# Designing a nanobody against a PadR-like regulator

An aspartate offers its negative charge at one end of a helical patch otherwise rich in small side chains such as alanine, threonine and valine. That patch and a proline-rich loop near the N-terminus form the site considered here on a bacterial PadR-like family transcriptional regulator. All structures and binding effects below are computed, not measured.

Target: MAHSIADPPTQPLTESTFCILAALSEPRHGYAVMQWVAEATAGRVKLGPGTLYGALTGLQDKGLIVPAGEREEGAERRKVYALTERGRSALTAEVARLDGLHALGLRALETLGGGR

Starting nanobody: QVQLQESGGGLVQPGGSLRLSCAASGDNFRIVASGWYRQAPGHQRELVAVKIGERIILYTESVKGRFTISRDNARKMVYLQMNSLKPEDTAVYYCNALVKDLDADEYVVYSYWGQGTQVTVSS

The two are predicted to dock like this:
């Protein structure tokens, strides 16, 4: 019987990493990730090509994403990425962390508004 | 260390119900997200349901309205109530939990998996 071995632990994500993982909820090439993030955040999160390339490489090195084929864009072939199970877990853990902070923040604001 | 143990699988007729349970045991921990995945032979393991934090619940489309995920934080139990079962729900069902060590100062989350429980829906 296989023993229970936990995946390597995850830590809080930067906002840009969070957005990249969210964009890869469906397989996408890098330019599509940039477009998706800009649209989803109404331009608040800006991913330049250099920043994105570095982030994708780092996420792949950590096992959070993998190459998932190529997509032809005219004369060019672009690498497509997808989340791994570890990537899904990292995104899920961060959503849980943010939900907790949101609830904590709301409670604090209620105290300020109602009590002093 | 946290261990997950599923139970409640079995053979059921189409339209029937089952309730899966997942008991989490270990030292001083909190489940921050938990879910159920399933895998049929020859297929990749797929998400069925996940509860994230205390308020967020997501289901795969094919089980919406039929399955209900819940969690008892005090007892460290995760449940999946499966109603109106169909033959396509036949699979091994796995419990997954994302766990925070309450003794740690840093926010670090570990992922654990159970060994699975078989659900078979057949006439």
């Amino acid at each position: 019987m296989a023993h229970s071995i936990a995946d390597p632990p995850t830590q809080p994500l930067t906002e840009s990493t969070f957005c990249i993982l969210a964009a890869l909820s469906e397989p996408r090439h890098g330019y599509a990730v940039m477009q998706w993030v800009a649209e989803a955040t109404a331009g608040r999160v800006k991913l330049g090509p250099g920043t994105l390339y570095g982030a994708l490489t780092g996420l792949q090195d950590k096992g959070l994403i993998v190459p998932a084929g190529e997509r032809e864009e005219g004369a060019e072939r672009r690498k497509v990425y997808a989340l791994t199970e570890r990537g899904r877990s990292a995104l899920t853990a961060e959503v849980a962390r943010l939900d907790g902070l949101h609830a904590l923040g709301l409670r604090a604001l209620e105290t300020l508004g109602g009590g002093r | 260390q946290v261990q997950l143990q599923e139970s409640g699988g079995g053979l059921v007729q189409p339209g029937g119900s089952l309730r899966l349970s997942c008991a989490a045991s270990g030292d001083n921990f909190r489940i921050v997200a938990s879910g159920w995945y399933r895998q049929a032979p020859g297929h990749q393991r797929e998400l069925v349901a996940v509860k994230i934090g205390e308020r967020i619940i997501l289901y795969t489309e094919s089980v919406k309205g039929r399955f209900t995920i819940s969690r008892d934080n005090a007892r460290k139990m995760v449940y999946l109530q499966m109603n109106s079962l169909k033959p396509e729900d036949t699979a091994v069902y796995y419990c997954n939990a994302l766990v925070k060590d309450l003794d740690a100062d840093e926010y670090v989350v570990y992922s654990y998996w159970g060994q699975g429980t078989q659900v078979t829906v057949s006439s």

Numbering runs sequentially along each chain, without an antibody numbering scheme. Every substitution is made in the nanobody, and each variant is built on and compared with the running best, initially the starting design.

1. What does Tyr112 to Ile do in CDR3? Prediction: the substitution is computed to be unfavorable. Tyrosine rests on the target's Ala6, whereas isoleucine meets its Ser4. Other contacts vanish, including the backbone hydrogen bond from binder Val109 to target Thr10, suggesting that the ring helps keep CDR3 aligned with the target loop.

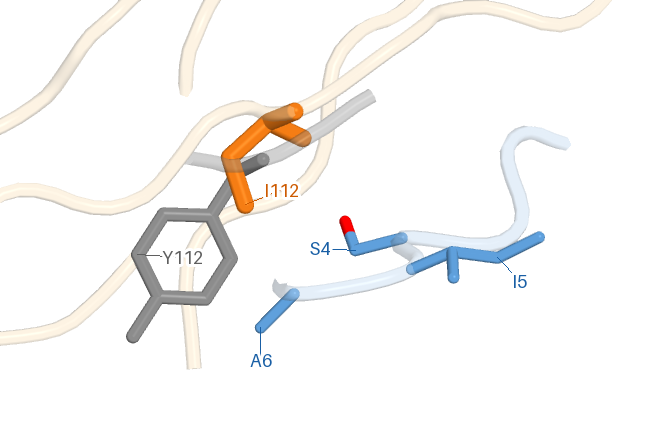
Tyr112 to Ile near target Ser4, Ile5 and Ala6, with the old side chain gray, the new one orange and target residues blue. Only one of the repeated predictions is pictured each time, with dashes for its possible hydrogen bonds; a bond that most other predictions lack is treated as absent in the text.

2. How does Ile52 to Asn fare in CDR2? Prediction: it is computed to be unfavorable. Isoleucine covers the target's Thr92, Val95 and Ala96, while asparagine keeps only Ala96. A polar amide is probably a poor partner for this largely nonpolar face of the helix.

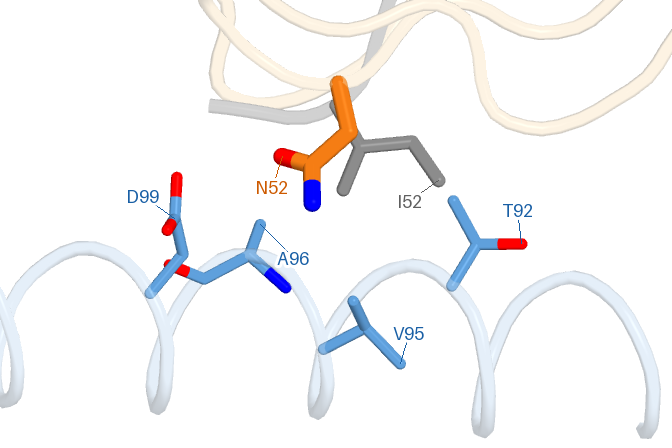
Ile52 to Asn beside target Thr92, Val95, Ala96 and Asp99.

3. What follows from Tyr107 to Phe with Tyr110 to Asp, both in CDR3? Prediction: the pair is computed to be strongly unfavorable. The tyrosines lie against the target's Pro12 and Arg97, and its Pro9, respectively, but the variant cannot be placed reliably. Trading a ring for a charge beside proline may be the harsher change, though the two are not separated.

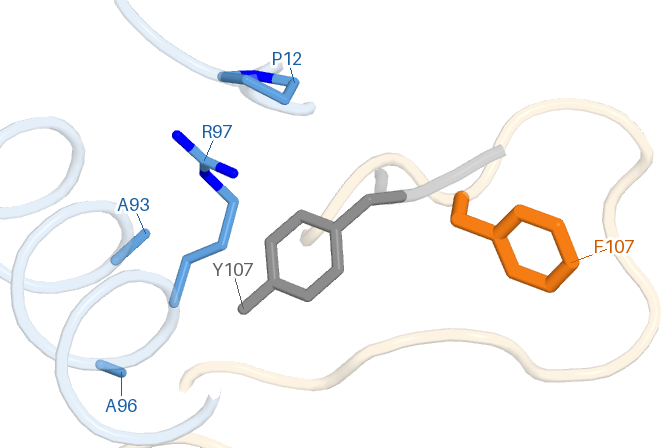
Tyr107 to Phe, overlaid on the running best's pose, with target Pro12, Ala93, Ala96 and Arg97.

4. And Gly53 to His in CDR2 with Tyr107 to Trp? Prediction: the combination is computed to be about neutral, and is not kept. Where glycine only grazes the target, histidine contacts Ala96 and hydrogen-bonds to Asp99. Tryptophan adds the target's Ala96 to tyrosine's contacts, yet the extra touching brings no net gain.

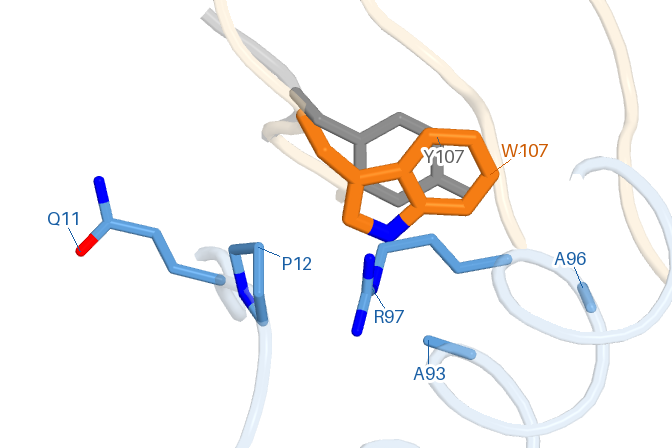
Tyr107 to Trp among target Gln11, Pro12, Ala93, Ala96 and Arg97.

5. What about Ile52 to Met with Ile56 to Thr in CDR2? Prediction: a strongly unfavorable effect is computed. Both isoleucines sit on the target helix, Ile56 against its Asp99, and without them no dependable binding arrangement emerges. Flexible methionine and smaller, more polar threonine could each loosen the fit.

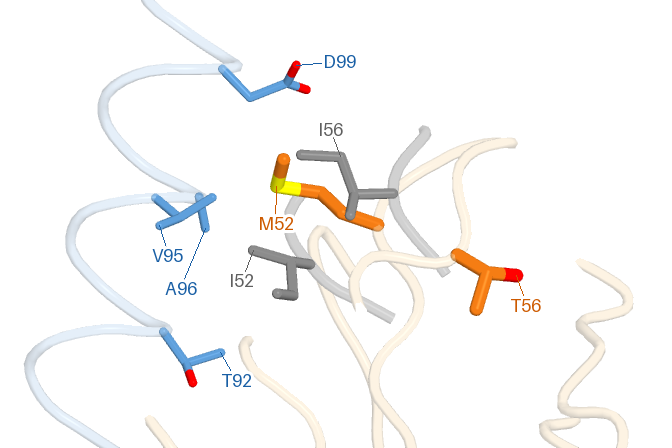
Ile52 to Met and Ile56 to Thr with target Thr92, Val95, Ala96 and Asp99.

6. How does CDR3 respond to Tyr107 to Glu with Val109 to Met? Prediction: together they are computed to be unfavorable. Methionine preserves valine's backbone bond to target Thr10 and its contact with Ala93. Glutamate only brushes the target's Thr10 and Pro12 and forms no salt bridge with Arg97, so the missing ring is the likelier cause.

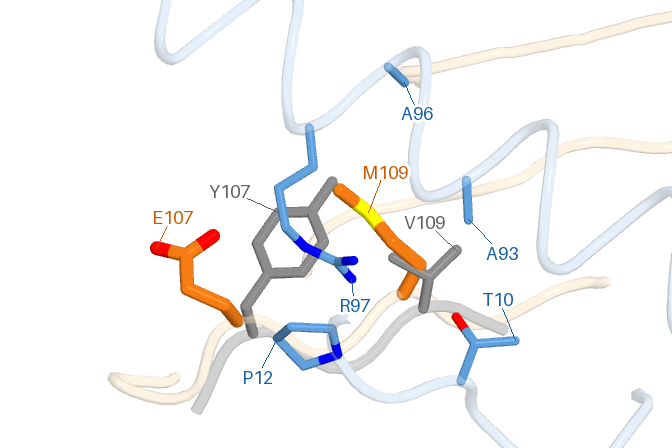
Tyr107 to Glu and Val109 to Met near target Thr10, Pro12, Ala93 and Arg97.

7. What comes of Ile52 to Pro with Tyr112 to Leu? Prediction: this variant is computed to be highly unfavorable. Its position on the target becomes uncertain, leaving no new contacts to interpret. Proline may distort CDR2, and leucine removes the ring from the target's Ala6; either could contribute.

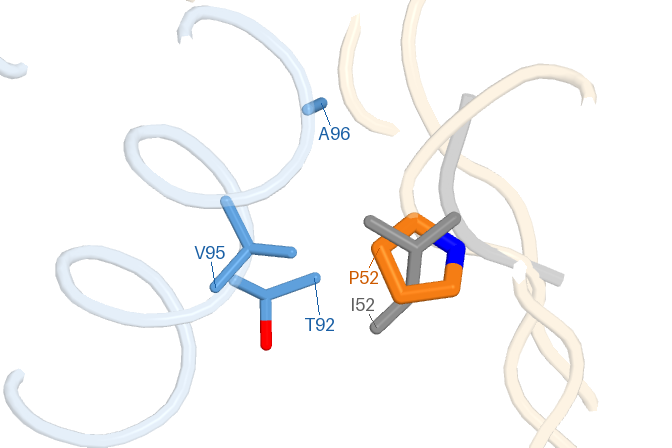
Ile52 to Pro facing target Thr92, Val95 and Ala96.

8. What is the effect of Ser111 to Leu in CDR3? Prediction: the computed effect is unfavorable. Serine shares a backbone hydrogen bond with target Asp7, while leucine instead leans on target Glu85. Binder Val109 also loses its bond to target Thr10, so the bulkier side chain may pull CDR3 away from the loop.

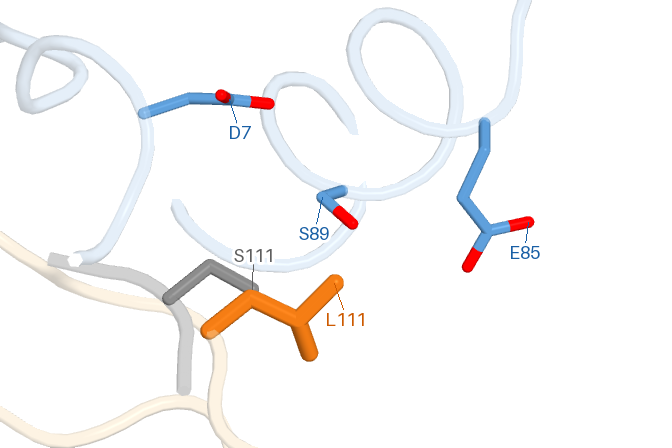
Ser111 to Leu with target Asp7, Glu85 and Ser89.

9. What does Tyr107 to Trp do alone? Prediction: it is computed to be favorable, and becomes the running best. The larger ring retains the target's Pro12 and Arg97 and reaches Ala96, plausibly filling the space between loop and helix more fully. This suggests that His53 offset the benefit in variant 4.

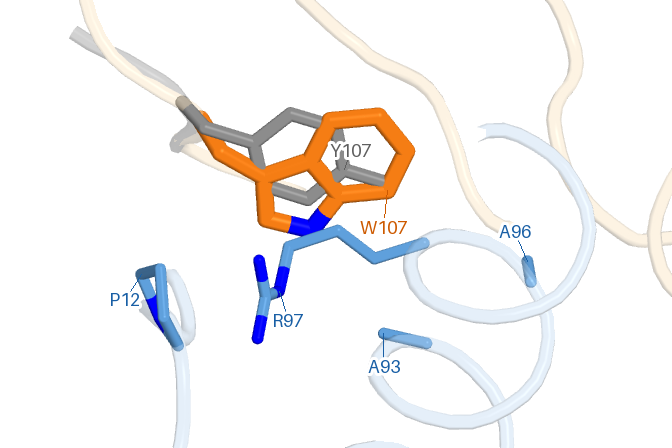
Tyr107 to Trp beside target Pro12, Ala93, Ala96 and Arg97.

10. How about Ile52 to Val with Tyr112 to Trp? Prediction: little change is computed, so the running best stands. Valine keeps isoleucine's contacts with the target's Thr92, Val95 and Ala96, and tryptophan spreads from its Ala6 onto Ser4 and Ile5. Both preserve the original chemistry, although opposing effects could be cancelling.

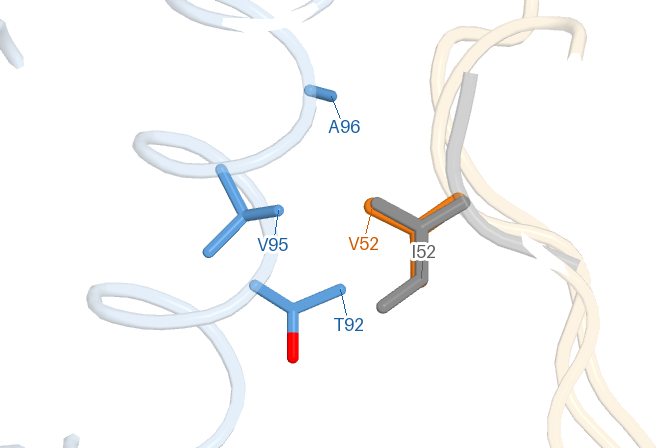
Ile52 to Val against target Thr92, Val95 and Ala96.

11. What happens with Glu54 to Arg in CDR2 and Trp107 to Arg? Prediction: the double substitution is computed to be strongly unfavorable. Arg54 bonds to target Asp99 through the backbone, without a salt bridge. Arg107 keeps the target's Pro12 but loses Ala96 and Arg97, whose like charge may repel it. Backbone bonds gained elsewhere do not compensate.

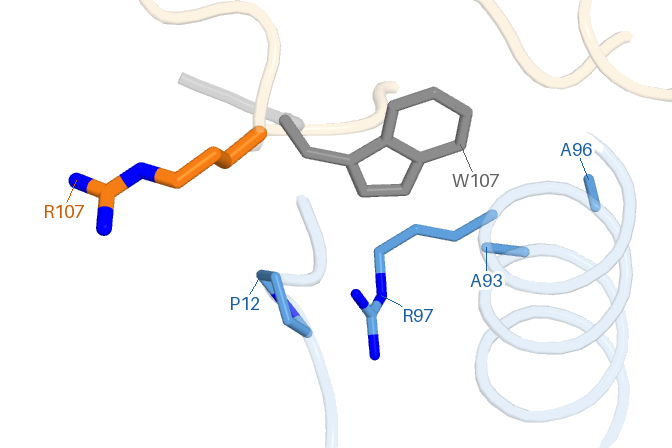
Trp107 to Arg near target Pro12, Ala93, Ala96 and Arg97.

12. How does Tyr110 to Ile compare? Prediction: the change is computed to be unfavorable. Both side chains touch target Pro9, and new backbone bonds appear elsewhere, so the contacts alone do not explain it. Aromatic rings often stack well on proline, which isoleucine may be unable to mimic.

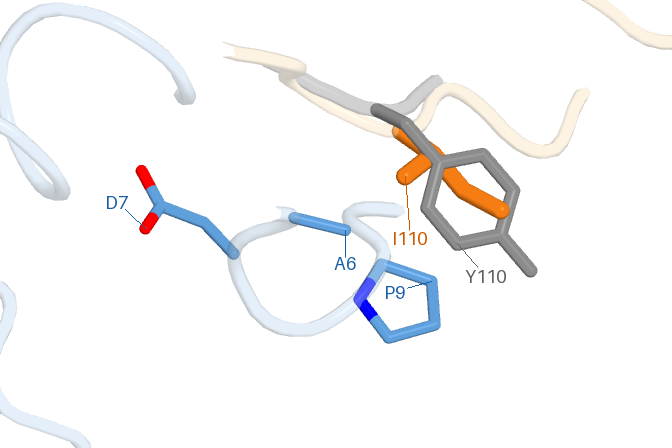
Tyr110 to Ile with target Ala6, Asp7 and Pro9.

13. What results from Leu98 to Ser with Tyr110 to Ala in CDR3? Prediction: a large unfavorable shift is computed. Leucine covers the target's Ser89, Thr92 and Ala93, but serine scarcely reaches Thr92. Alanine likewise only skims the target's Asp7 and Pro9. Packing thins on both helix and loop, and the cost cannot be apportioned.

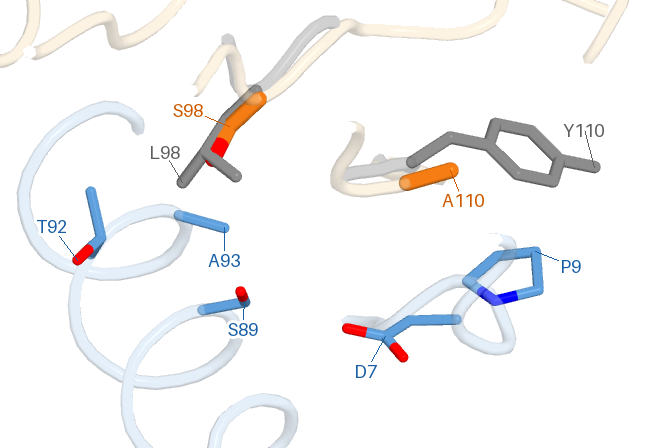
Leu98 to Ser and Tyr110 to Ala with target Asp7, Pro9, Ser89, Thr92 and Ala93.

14. And Ile52 to Val with Val108 to Thr in CDR3? Prediction: this pairing is computed to be unfavorable. Val52 retains isoleucine's helix contacts, while threonine stays on target Pro9 and adds a hydrogen bond to Gln11. That bond may not repay the cost of taking a hydroxyl out of water, but Val52 could share the blame.

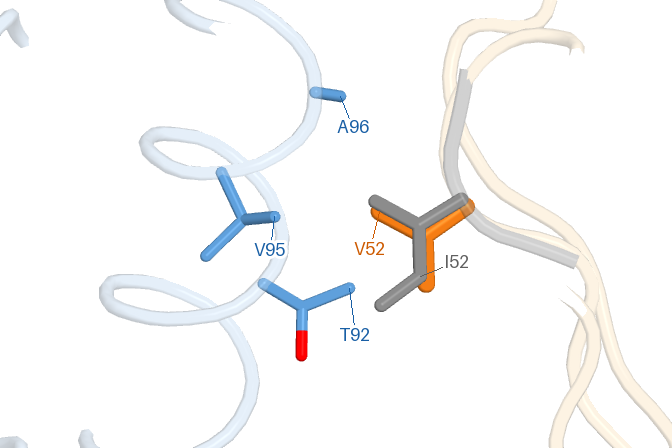
Ile52 to Val next to target Thr92, Val95 and Ala96.

15. What does Val32 to Tyr do in CDR1? Prediction: it is computed to be highly unfavorable. Tyrosine touches target Ala96 just as valine does, but binder Trp107 loses its own contact there. The added ring probably crowds a spot that the two binder residues share.

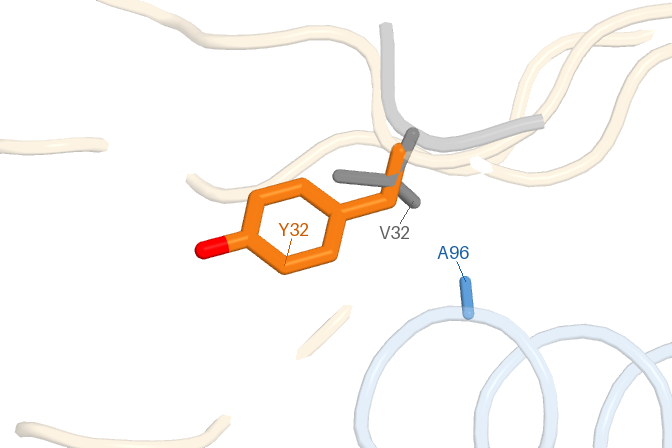
Val32 to Tyr at target Ala96.

16. What about Arg55 to His in CDR2 with Asp105 to Glu in CDR3? Prediction: the pair is computed to be favorable, and both carry forward. Arginine's salt bridge to target Asp99 and hydrogen bond to His102 give way to a histidine that both hydrogen-bonds to and rests against Asp99. Binder Glu54 gains a backbone bond to that aspartate, while framework Arg45 loses its salt bridge to target Glu85. Position 105 has no lasting contact either way, making histidine the likelier, though unproven, contributor.

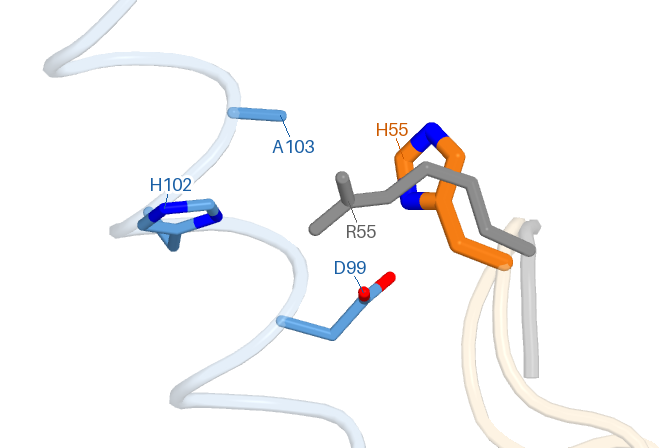
Arg55 to His near target Asp99, His102 and Ala103.

17. How does Lys100 to Glu fare in CDR3? Prediction: the charge reversal is computed to be roughly neutral, and is set aside. Neither side chain holds a persistent contact with the target, which fits the result, although binder Trp107 picks up target Ala93.

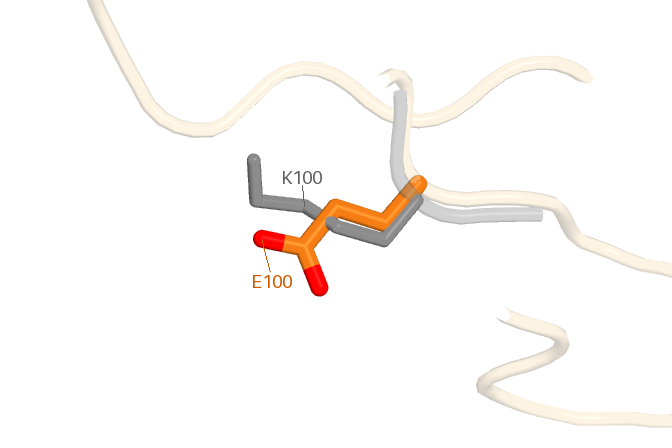
Lys100 to Glu, with no target residue near enough to draw.

18. What follows from Val108 to Tyr? Prediction: the outcome is computed to be unfavorable. Tyrosine keeps valine's contact with target Pro9 and adds Gln11, so no lost contact accounts for it. Together with variant 14, this hints at a preference for a compact, nonpolar side chain.

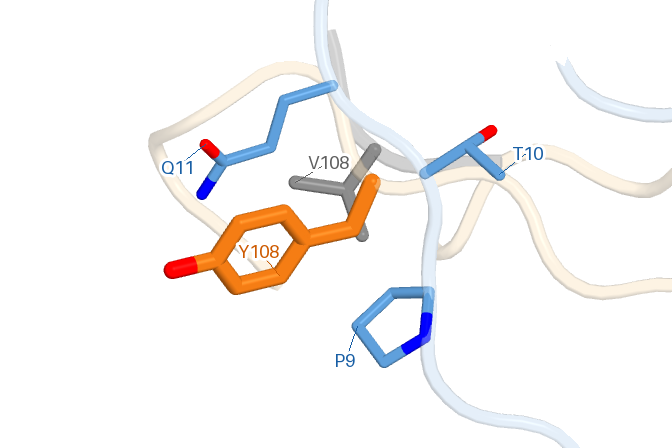
Val108 to Tyr alongside target Pro9, Thr10 and Gln11.

19. What does Lys100 to Glu do with Glu106 to Gly in CDR3? Prediction: the combination is computed to be favorable, and becomes the running best. Glu106 only grazes target Gln11, and neither new residue contacts the target consistently. Since Glu100 alone changes little, glycine seems to matter, by itself or with Glu100, perhaps by letting the backbone settle beside binder Trp107.

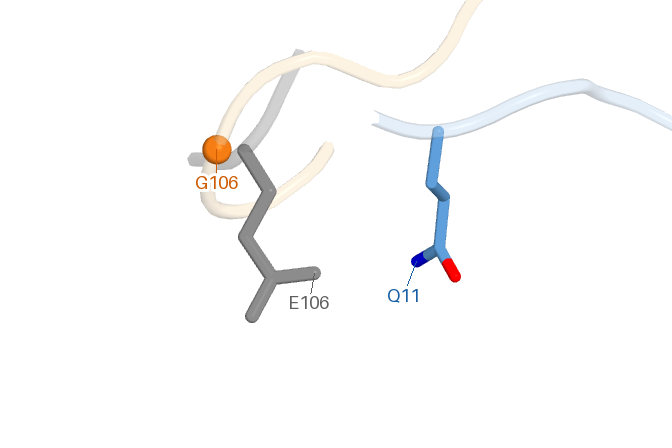
Glu106 to Gly near target Gln11.

The best design overall is variant 19, which carries Arg55 to His, Lys100 to Glu, Asp105 to Glu, Glu106 to Gly and Tyr107 to Trp. It is computed to be far more favorable than the start, with a confidently modelled interface.

Final nanobody: QVQLQESGGGLVQPGGSLRLSCAASGDNFRIVASGWYRQAPGHQRELVAVKIGEHIILYTESVKGRFTISRDNARKMVYLQMNSLKPEDTAVYYCNALVEDLDAEGWVVYSYWGQGTQVTVSS

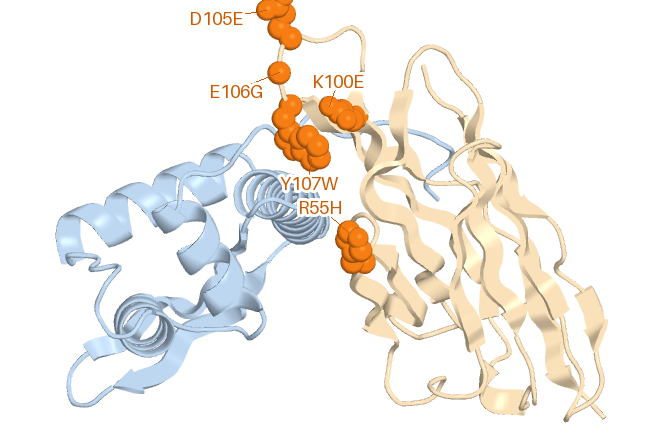
The final complex, with the target pale blue, the nanobody pale orange and side chains that differ from the start as orange spheres.

On the target's helix, the predictions favor nonpolar packing: a compact Val32 at target Ala96, a branched Ile52 across target Thr92, Val95 and Ala96, and Leu98 over target Ser89, Thr92 and Ala93. The target's Asp99 is met by the binder's His55, Ile56 and Glu54 backbone, with no apparent need for a salt bridge.

Along the target's loop, they favor aromatic rings: Trp107 against target Gln11, Pro12 and Arg97, Tyr110 on target Pro9, and Tyr112 on target Ala6. Binder Val108 also rests on that Pro9, and Val109 pairs its backbone with target Thr10. Glycine at binder position 106, alongside Glu100, appears to help indirectly.

The predictions argue against added bulk at binder positions 32, 108 and 111, a polar residue at 52, and aliphatic replacements for the rings at 110 and 112. Charge at 107 also looks best avoided, though that evidence comes only from paired substitutions.